Substitutions in an antibody Fv against a PadR family regulator

The target is a PadR family transcriptional regulator from Clostridiaceae bacterium: MNQTNPKSGTAEGMRDNFKKATVEMLILHLLSEKTMYVYQMIQDIEILSKGHYKVATLYPAIYRLQKFGYIEEHDKKVSEDNRLRRYYRITDAGHVYLKALKDDYNHLSKGVQSILKSHPQ

The starting Fv, with heavy chain (HC) and light chain (LC) each numbered sequentially: VH: EVQLVQSGAEVKKPGESLRISCKGSGYNFTSYRITWVRQMPGKGLEWMGRILPLVSDTNYSPSFQGHVTISADKSISTAYLQWSSLKASDTAMYYCARTDADLGGAFDYWGQGTLVTVSS VL: DIQMTQSPSSLSASVGDRVTITCRASQSRVSSFNWYQQKPGKAPKLLIYAVSNLQSGVPSRFSGSGSGTDFTLTISSLQPEDFATYYCQQLDYRGLYTFGQGTKVEIK

A model of the two together, with the target as the first chain:
């Protein structure tokens, strides 16, 4: 018998699923403005979400985005903190994907809010 | 050699429409954002907004949202800035520039500017 | 909205002087910070990108520094061709740009 996720049916498990469903969109959004290294992206997600969206690692998402051709390694260069970092760049395919992700997210989010605010009478 | 060439100076009256252009060459036009910057006579630079031509994705400064339209035609490597009804306060120099993500999003190449004069 | 306060608004200096121009962001959520030079009748020109990186073709007498909310452009020894107006610019994480109001550098 296959093991189920031990967080299944919990709020923590649903938060994890939400992050898995959205983190690629956030990575692509950040990279759409400028090239960045992974630790910079992790920090920026936490800061910009005001602590509401924390991630320990982005490696699985970065690997997927690279595998599908939505991002690529750009350069190794010395960052603002004087460390040699591997920078990532969004590709043209990544820009097209990001637009689709943002559009879908916006449509679904509006629908969810409409339902949550409804008062069946 | 990256170049941005803007359309020529314009003299218009209040209430008229106008579209000015910025043609990019020497690079992959669709993959870089084109930004628009206003400079009123004797004043500083004001960022108006930008477009990524590849997907027609626009972002506007709150000060200009709803006052201008930014668009692009990928087939001729050209971005546009457009007013549906000009005001005297639109009198300014307008620059286009390319945004370079490798330079932290800085504007590395600029057009020569288009002077727009709106007077009655 | 992030506001950029550039100081001074103007200054007079002699050839050879060290010139310092500062910009303060109203918030510490700056994603990137850049400096531009503009001469009368000309389009602006990029000098410094990503805080401290010198654009190709810009003389080494120009330097940039800063972090958080406070950023500085320095000209170590002012030359005749440096009389111009200088603008700082920030990029925030929403993808919005804001320019400082400019600093006019004039010959004394």
């Amino acid at each position: 018998m296959n093991q189920t996720n031990p967080k299944s049916g919990t709020a923590e498990g649903m938060r994890d699923n939400f992050k898995k469903a959205t983190v690629e969109m956030l990575i692509l959004h950040l990279l759409s403005e400028k090239t960045m290294y992974v630790y910079q992206m992790i920090q920026d997600i936490e800061i910009l979400s005001k602590g509401h969206y924390k991630v320990a690692t982005l490696y699985p998402a970065i690997y997927r985005l690279q595998k599908f051709g939505y991002i690529e390694e750009h350069d190794k260069k010395v960052s603002e903190d004087n460390r040699l970092r591997r920078y990532y760049r969004i590709t043209d395919a990544g820009h097209v994907y990001l637009k689709a992700l943002k559009d879908d997210y916006n449509h679904l989010s509006k629908g969810v809010q409409s339902i949550l605010k409804s008062h069946p009478q | 050699e990256v170049q941005l060439v803007q359309s020529g100076a314009e003299v218009k009256k209040p209430g008229e429409s106008l579209r000015i252009s910025c043609k990019g060459s020497g690079y992959n036009f669709t993959s870089y954002r084109i930004t628009w910057v206003r400079q009123m006579p004797g004043k500083g630079l004001e960022w108006m907004g930008r477009i990524l031509p590849l997907v027609s994705d626009t972002n506007y400064s709150p000060s200009f949202q709803g006052h201008v339209t930014i668009s692009a035609d990928k087939s001729i490597s050209t971005a546009y800035l457009q007013w549906s009804s000009l005001k005297a306060s639109d009198t300014a120099m307008y620059y286009c520039a390319r945004t370079d993500a490798d330079l932290g999003g800085a504007f590395d190449y600029w057009g020569q500017g288009t002077l727009v004069t709106v007077s009655s | 909205d992030i506001q950029m306060t550039q100081s001074p608004s103007s200054l007079s200096a002699s050839v050879g002087d060290r010139v310092t121009i500062t910009c303060r962001a109203s918030q510490s959520r700056v994603s990137s910070f850049n400096w531009y030079q503009q001469k009368p009748g000309k389009a602006p020109k990029l000098l410094i990108y990503a805080v401290s990186n010198l654009q190709s073709g810009v003389p080494s007498r120009f330097s940039g520094s800063g972090s958080g909310t406070d950023f500085t452009l320095t000209i170590s020894s002012l030359q005749p061709e440096d009389f111009a107006t200088y603008y700082c610019q920030q990029l925030d994480y929403r993808g919005l740009y804001t320019f400082g109001q400019g600093t006019k550098v004039e010959i004394k």

All structures and binding effects here are model predictions, and experiments might show otherwise.

Round 1. Is the HC L52K variant a stronger predicted binder than the starting design?

Result: No, far weaker. L52, in CDR-H2, rests against helical H95 of the target. The lysine variant has no reliable placement, which suggests that a flexible, charged chain suits this spot poorly.

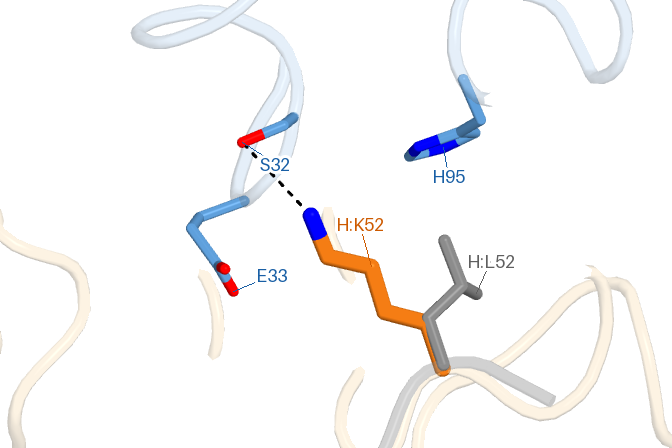
HC L52K near target S32, E33 and H95, with the old side chain gray, the new one orange and target residues blue. In every panel, a dashed line is a polar contact in that particular model; the description keeps to bonds found in a majority of the models.

Round 2. How does HC N28R affect predicted affinity?

Result: Affinity increases, and this variant becomes the parent, the design that further substitutions build on. Both residues at this CDR-H1 position only graze target D92. Attraction between arginine and that acid may help, though no salt bridge appears.

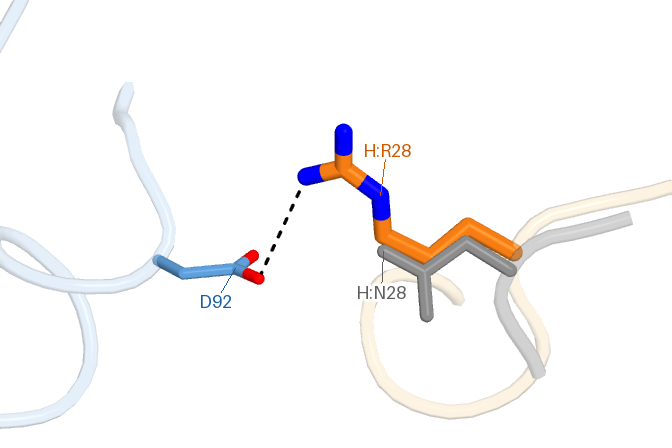
HC N28R beside target D92.

Round 3. Does HC R50H + HC L52F + HC G104I + LC Y93G improve or worsen modelled binding?

Result: It worsens it greatly, leaving no dependable pose. In the parent, HC R50 forms a salt bridge with target E33, HC L52 meets H95, and HC G104 brushes E33 and K34. LC Y93, in CDR-L3, lies against target L48 and hydrogen-bonds to H29 through the backbone. Lost charge, lost packing or crowding could each be responsible.

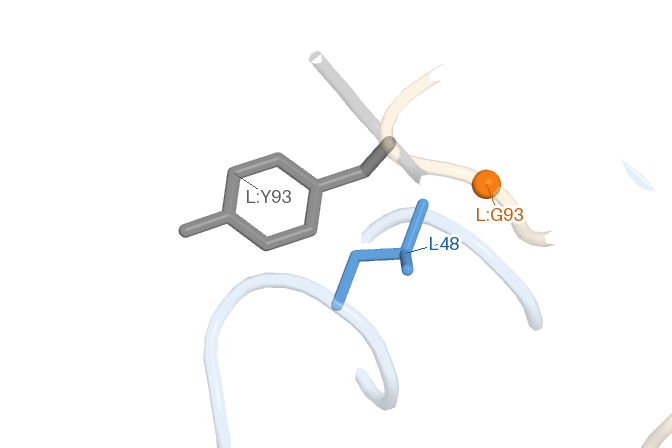
LC Y93G beside target L48.

Round 4. Is HC R28Q + HC S31T + HC A101V + LC R29K predicted to bind more tightly than the parent?

Result: No, much more weakly, with no trustworthy placement. HC S31 normally hydrogen-bonds to target D92. HC A101, in CDR-H3, sits against target K34 and pairs backbone to backbone with T35. Branched side chains may crowd these sites, but the two peripheral arginines change too, so the cause is unresolved.

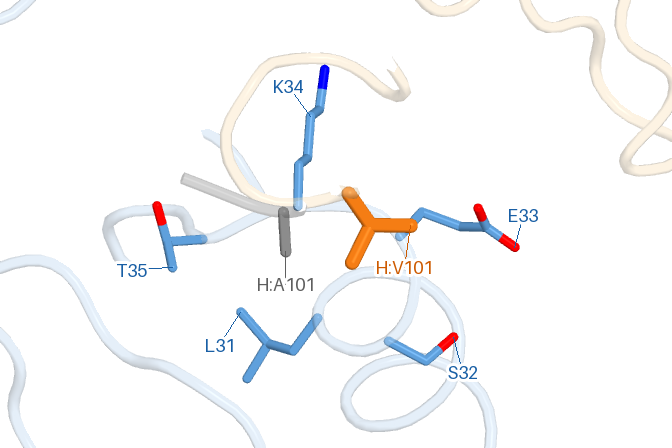
HC A101V laid onto the parent's pose, with target L31, S32, E33, K34 and T35.

Round 5. What does HC T99I do to computed affinity?

Result: Affinity decreases. Neither residue holds a steady contact with the target, so contacts do not explain the loss. Threonine may help shape CDR-H3.

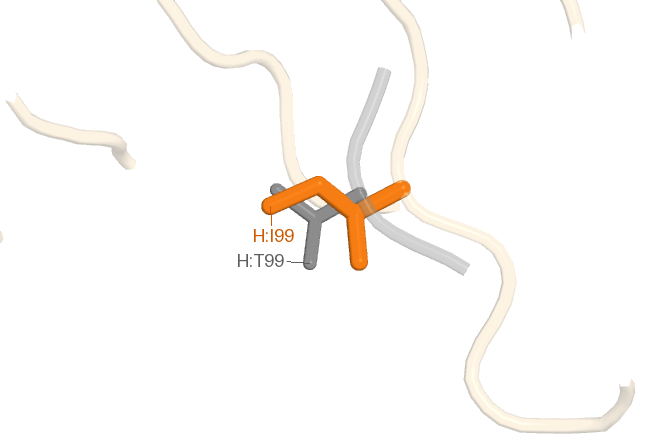
HC T99I, with no target residue near enough to draw.

Round 6. Is HC R28N + HC L54V + HC D102Y + LC S31I expected to help or hurt binding?

Result: It hurts badly, and the complex cannot be placed with confidence. The set undoes the round 2 gain and shortens HC L54, which lies against target D92 and V96. It also puts a bulky ring where HC D102 hydrogen-bonds to target H74, and alters LC S31 beside target K34. No single culprit can be named.

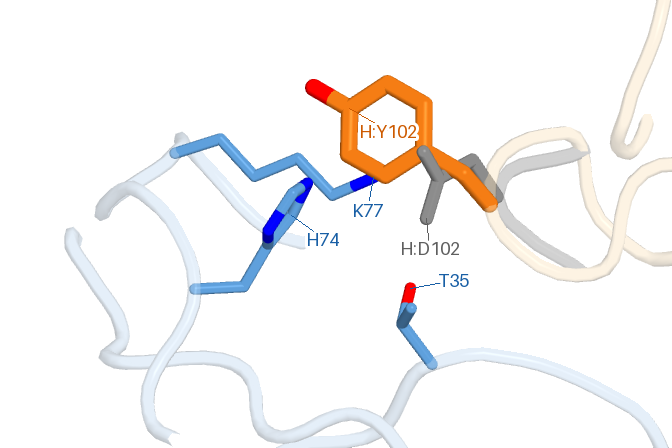
HC D102Y near target T35, H74 and K77.

Round 7. Is HC R28E + HC R33L + HC D102P + LC R29L a stronger binder than the parent in the model?

Result: No, far weaker, and no convincing pose emerges. Leucine cannot make the hydrogen bond from HC R33 to the backbone of target S32, and proline cannot supply the one from HC D102 to target H74. HC E28 also brings a like charge toward target D92. Any of these might contribute.

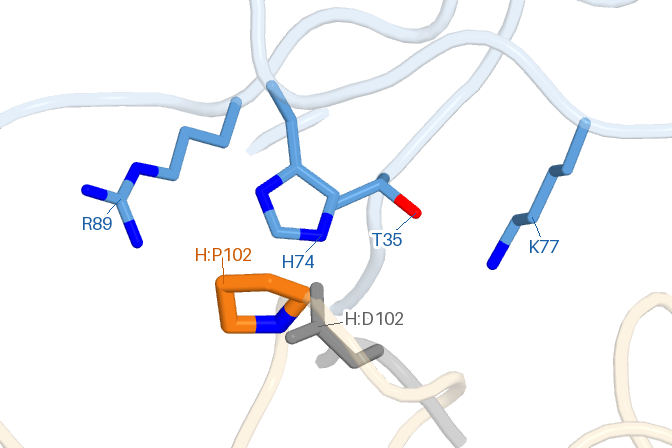
HC D102P near target T35, H74, K77 and R89.

Round 8. What is the predicted effect of HC V55I + LC R94F on affinity?

Result: Affinity increases, and both are carried forward. HC I55, in CDR-H2, keeps valine's contacts with target V96 and K99, and its extra carbon may fill that helical surface better. LC R94 had no steady partner, whereas phenylalanine lightly touches target H29 and E33. Either could account for the gain.

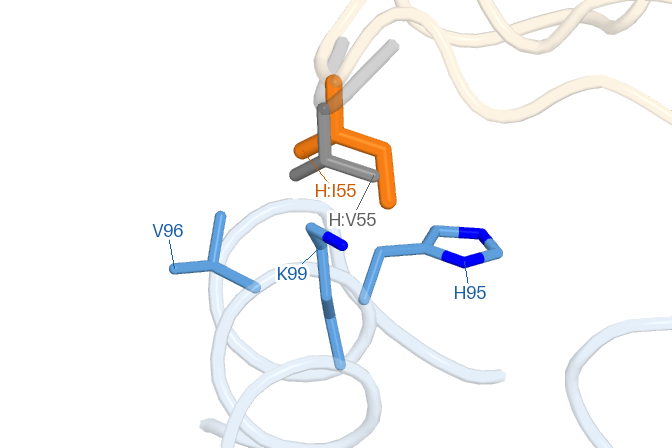
HC V55I against target H95, V96 and K99.

Round 9. Does HC R33L + LC R29I + LC L91I + LC G95E make modelled binding better or worse?

Result: Much worse, and the Fv docks differently. HC L33 loses the bond to target S32 and skims Y39 and A56 instead. LC I91 and LC E95 leave target E33 for Y59 and T57, while LC I29 grazes Y63. Both sets containing HC R33L fare badly, hinting that this arginine helps fix the pose.

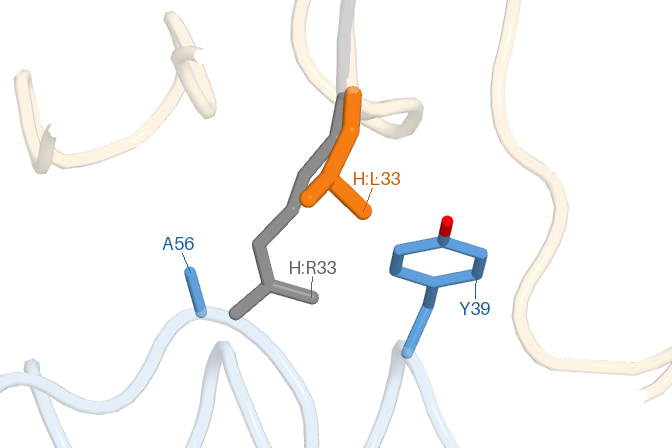
HC R33L near target Y39 and A56, with the parent laid onto the new pose.

Round 10. Is HC T58I + HC D102S + LC V30I + LC V51A a stronger predicted binder than the parent?

Result: Yes, stronger, and all four are kept. HC S102 still rests against H74 on a target strand but gives up aspartate's hydrogen bond, so that bond appears dispensable. The other three positions make no steady target contact before or after. Contacts do not explain the gain, which may involve loop shape.

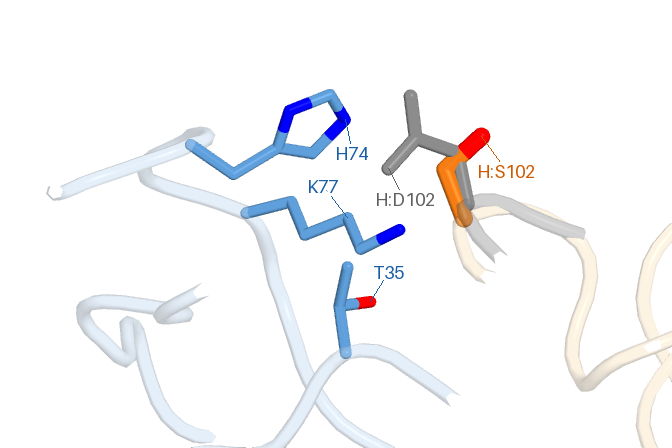
HC D102S near target T35, H74 and K77.

Round 11. How does computed affinity respond to HC D57E?

Result: There is no discernible effect, and the parent stays. This CDR-H2 substitution lengthens the side chain while keeping its charge, and neither acid steadily engages the target.

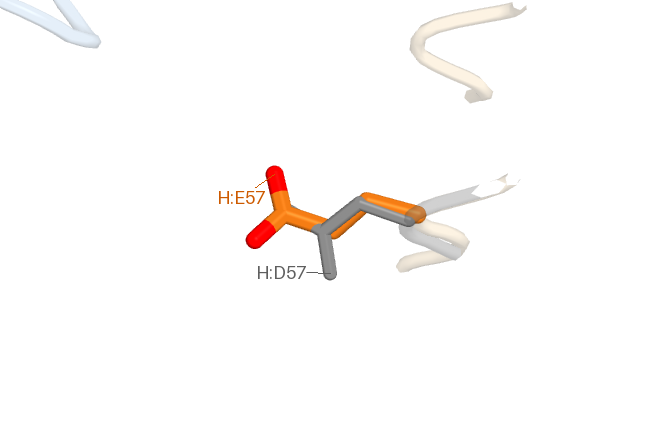
HC D57E, with no target residue within drawing range.

Round 12. Does HC S31K + HC I55W improve or worsen predicted binding?

Result: It worsens it sharply, with no credible pose. Lysine replaces the small serine bonded to target D92, and tryptophan replaces the isoleucine against target V96 and K99. Either may be too large, even though lysine's charge complements D92.

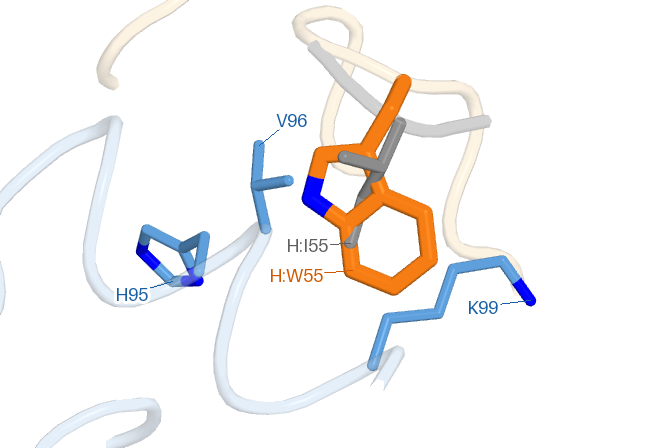
HC I55W by target H95, V96 and K99.

Round 13. Is HC L54V + HC S102D + LC S31I + LC D92Y expected to bind more strongly than the parent?

Result: No, more weakly. HC D102 regains its hydrogen bond to target H74, and HC V54 touches target H95 as well as D92. LC I31, in CDR-L1, keeps the backbone bond to target K34 but trades serine's other hydrogen bond for packing. LC Y92 finds no partner, while neighboring LC Y93 loses its bond to target H29 and its hold on D44. Those losses plausibly outweigh the gains.

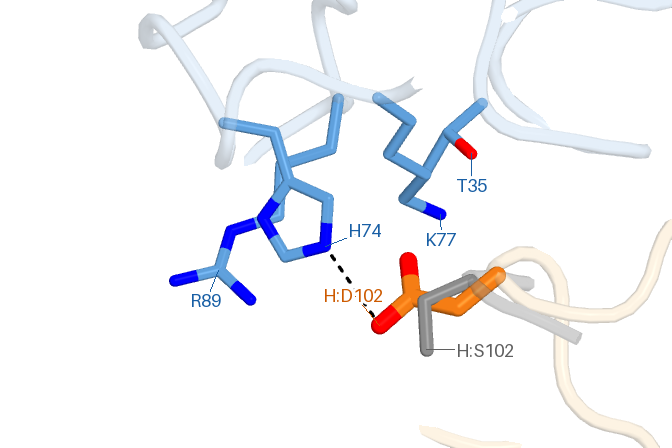
HC S102D near target T35, H74, K77 and R89.

Round 14. What effect does HC I55L + HC G105N + LC Y93L + LC G95I have on modelled affinity?

Result: Affinity decreases steeply. HC L55 adds a contact with target H95, HC N105 bonds to the backbone of target E33, and LC I95 leans on E33. However, LC L93 retains only target L48, losing tyrosine's packing against L30 and D44 and its hydrogen bonds to H29 and D44. That is a likely cause, though replacing two glycines could also strain the loops.

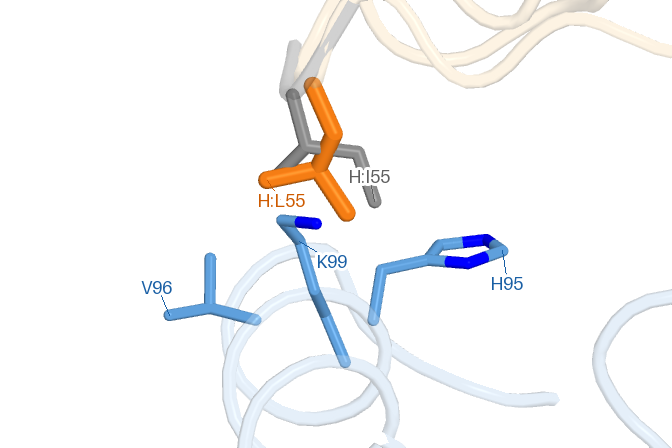
HC I55L against target H95, V96 and K99.

Round 15. Is HC L52H + LC S31K predicted to improve or worsen binding?

Result: It worsens it greatly. HC H52 adds a hydrogen bond to target H95, and HC L54 regains contact with target V96. LC K31 bonds to the backbone of target L30 and lies along E33 and K34, but one of serine's bonds to K34 disappears, as does the LC Y93 bond to target H29. The added contacts may not repay the cost of burying polar groups.

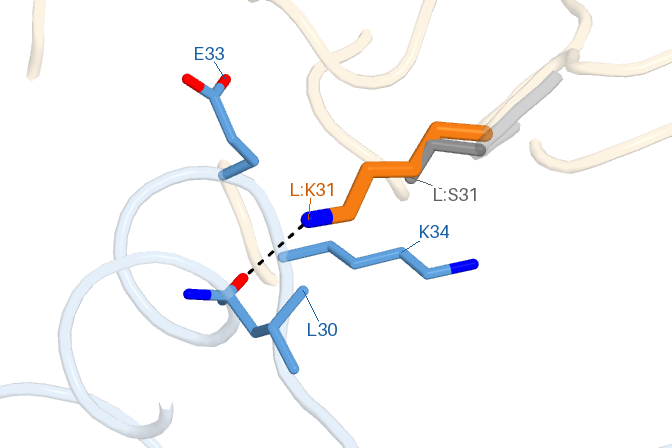
LC S31K among target L30, E33 and K34.

The best design overall comes from round 10 and combines HC N28R + HC V55I + HC T58I + HC D102S + LC V30I + LC V51A + LC R94F. It is predicted to bind far better than the start, with moderate confidence in its interface.

Its sequence: VH: EVQLVQSGAEVKKPGESLRISCKGSGYRFTSYRITWVRQMPGKGLEWMGRILPLISDINYSPSFQGHVTISADKSISTAYLQWSSLKASDTAMYYCARTDASLGGAFDYWGQGTLVTVSS VL: DIQMTQSPSSLSASVGDRVTITCRASQSRISSFNWYQQKPGKAPKLLIYAASNLQSGVPSRFSGSGSGTDFTLTISSLQPEDFATYYCQQLDYFGLYTFGQGTKVEIK

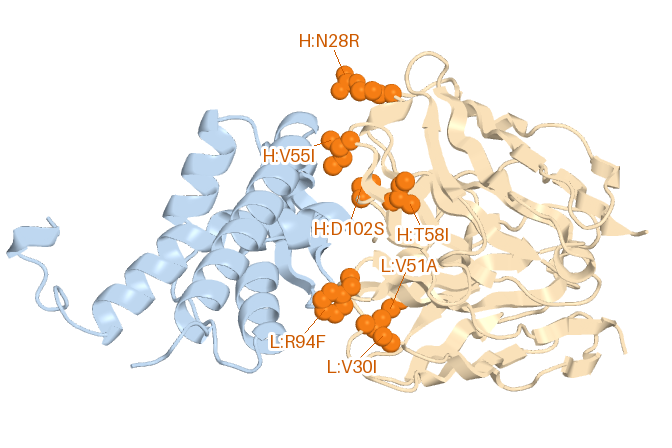
The final complex, with the target pale blue, the binder pale orange and side chains that differ from the start as orange spheres.

What does this target want from a binder? Along its D92 to K99 helix, the predictions favor medium aliphatic side chains at HC L52, L54 and I55, a small hydrogen-bonding HC S31, and arginine at HC 28. Around target S32 to T35, they favor keeping HC R33 for the backbone bond, HC R50 for the E33 salt bridge, and small residues at HC A101 and LC S31. LC Y93 offers a ring and a hydroxyl to the patch formed by target H29, L30, D44 and L48, while serine at HC 102 suffices beside target H74.

The predictions disfavor lysine at HC 52 and isoleucine at HC 99. Less certainly, since these changes came in groups, they argue against enlarging the small contact residues, removing the two anchoring arginines, or trading the LC Y93 bonds for new contacts elsewhere.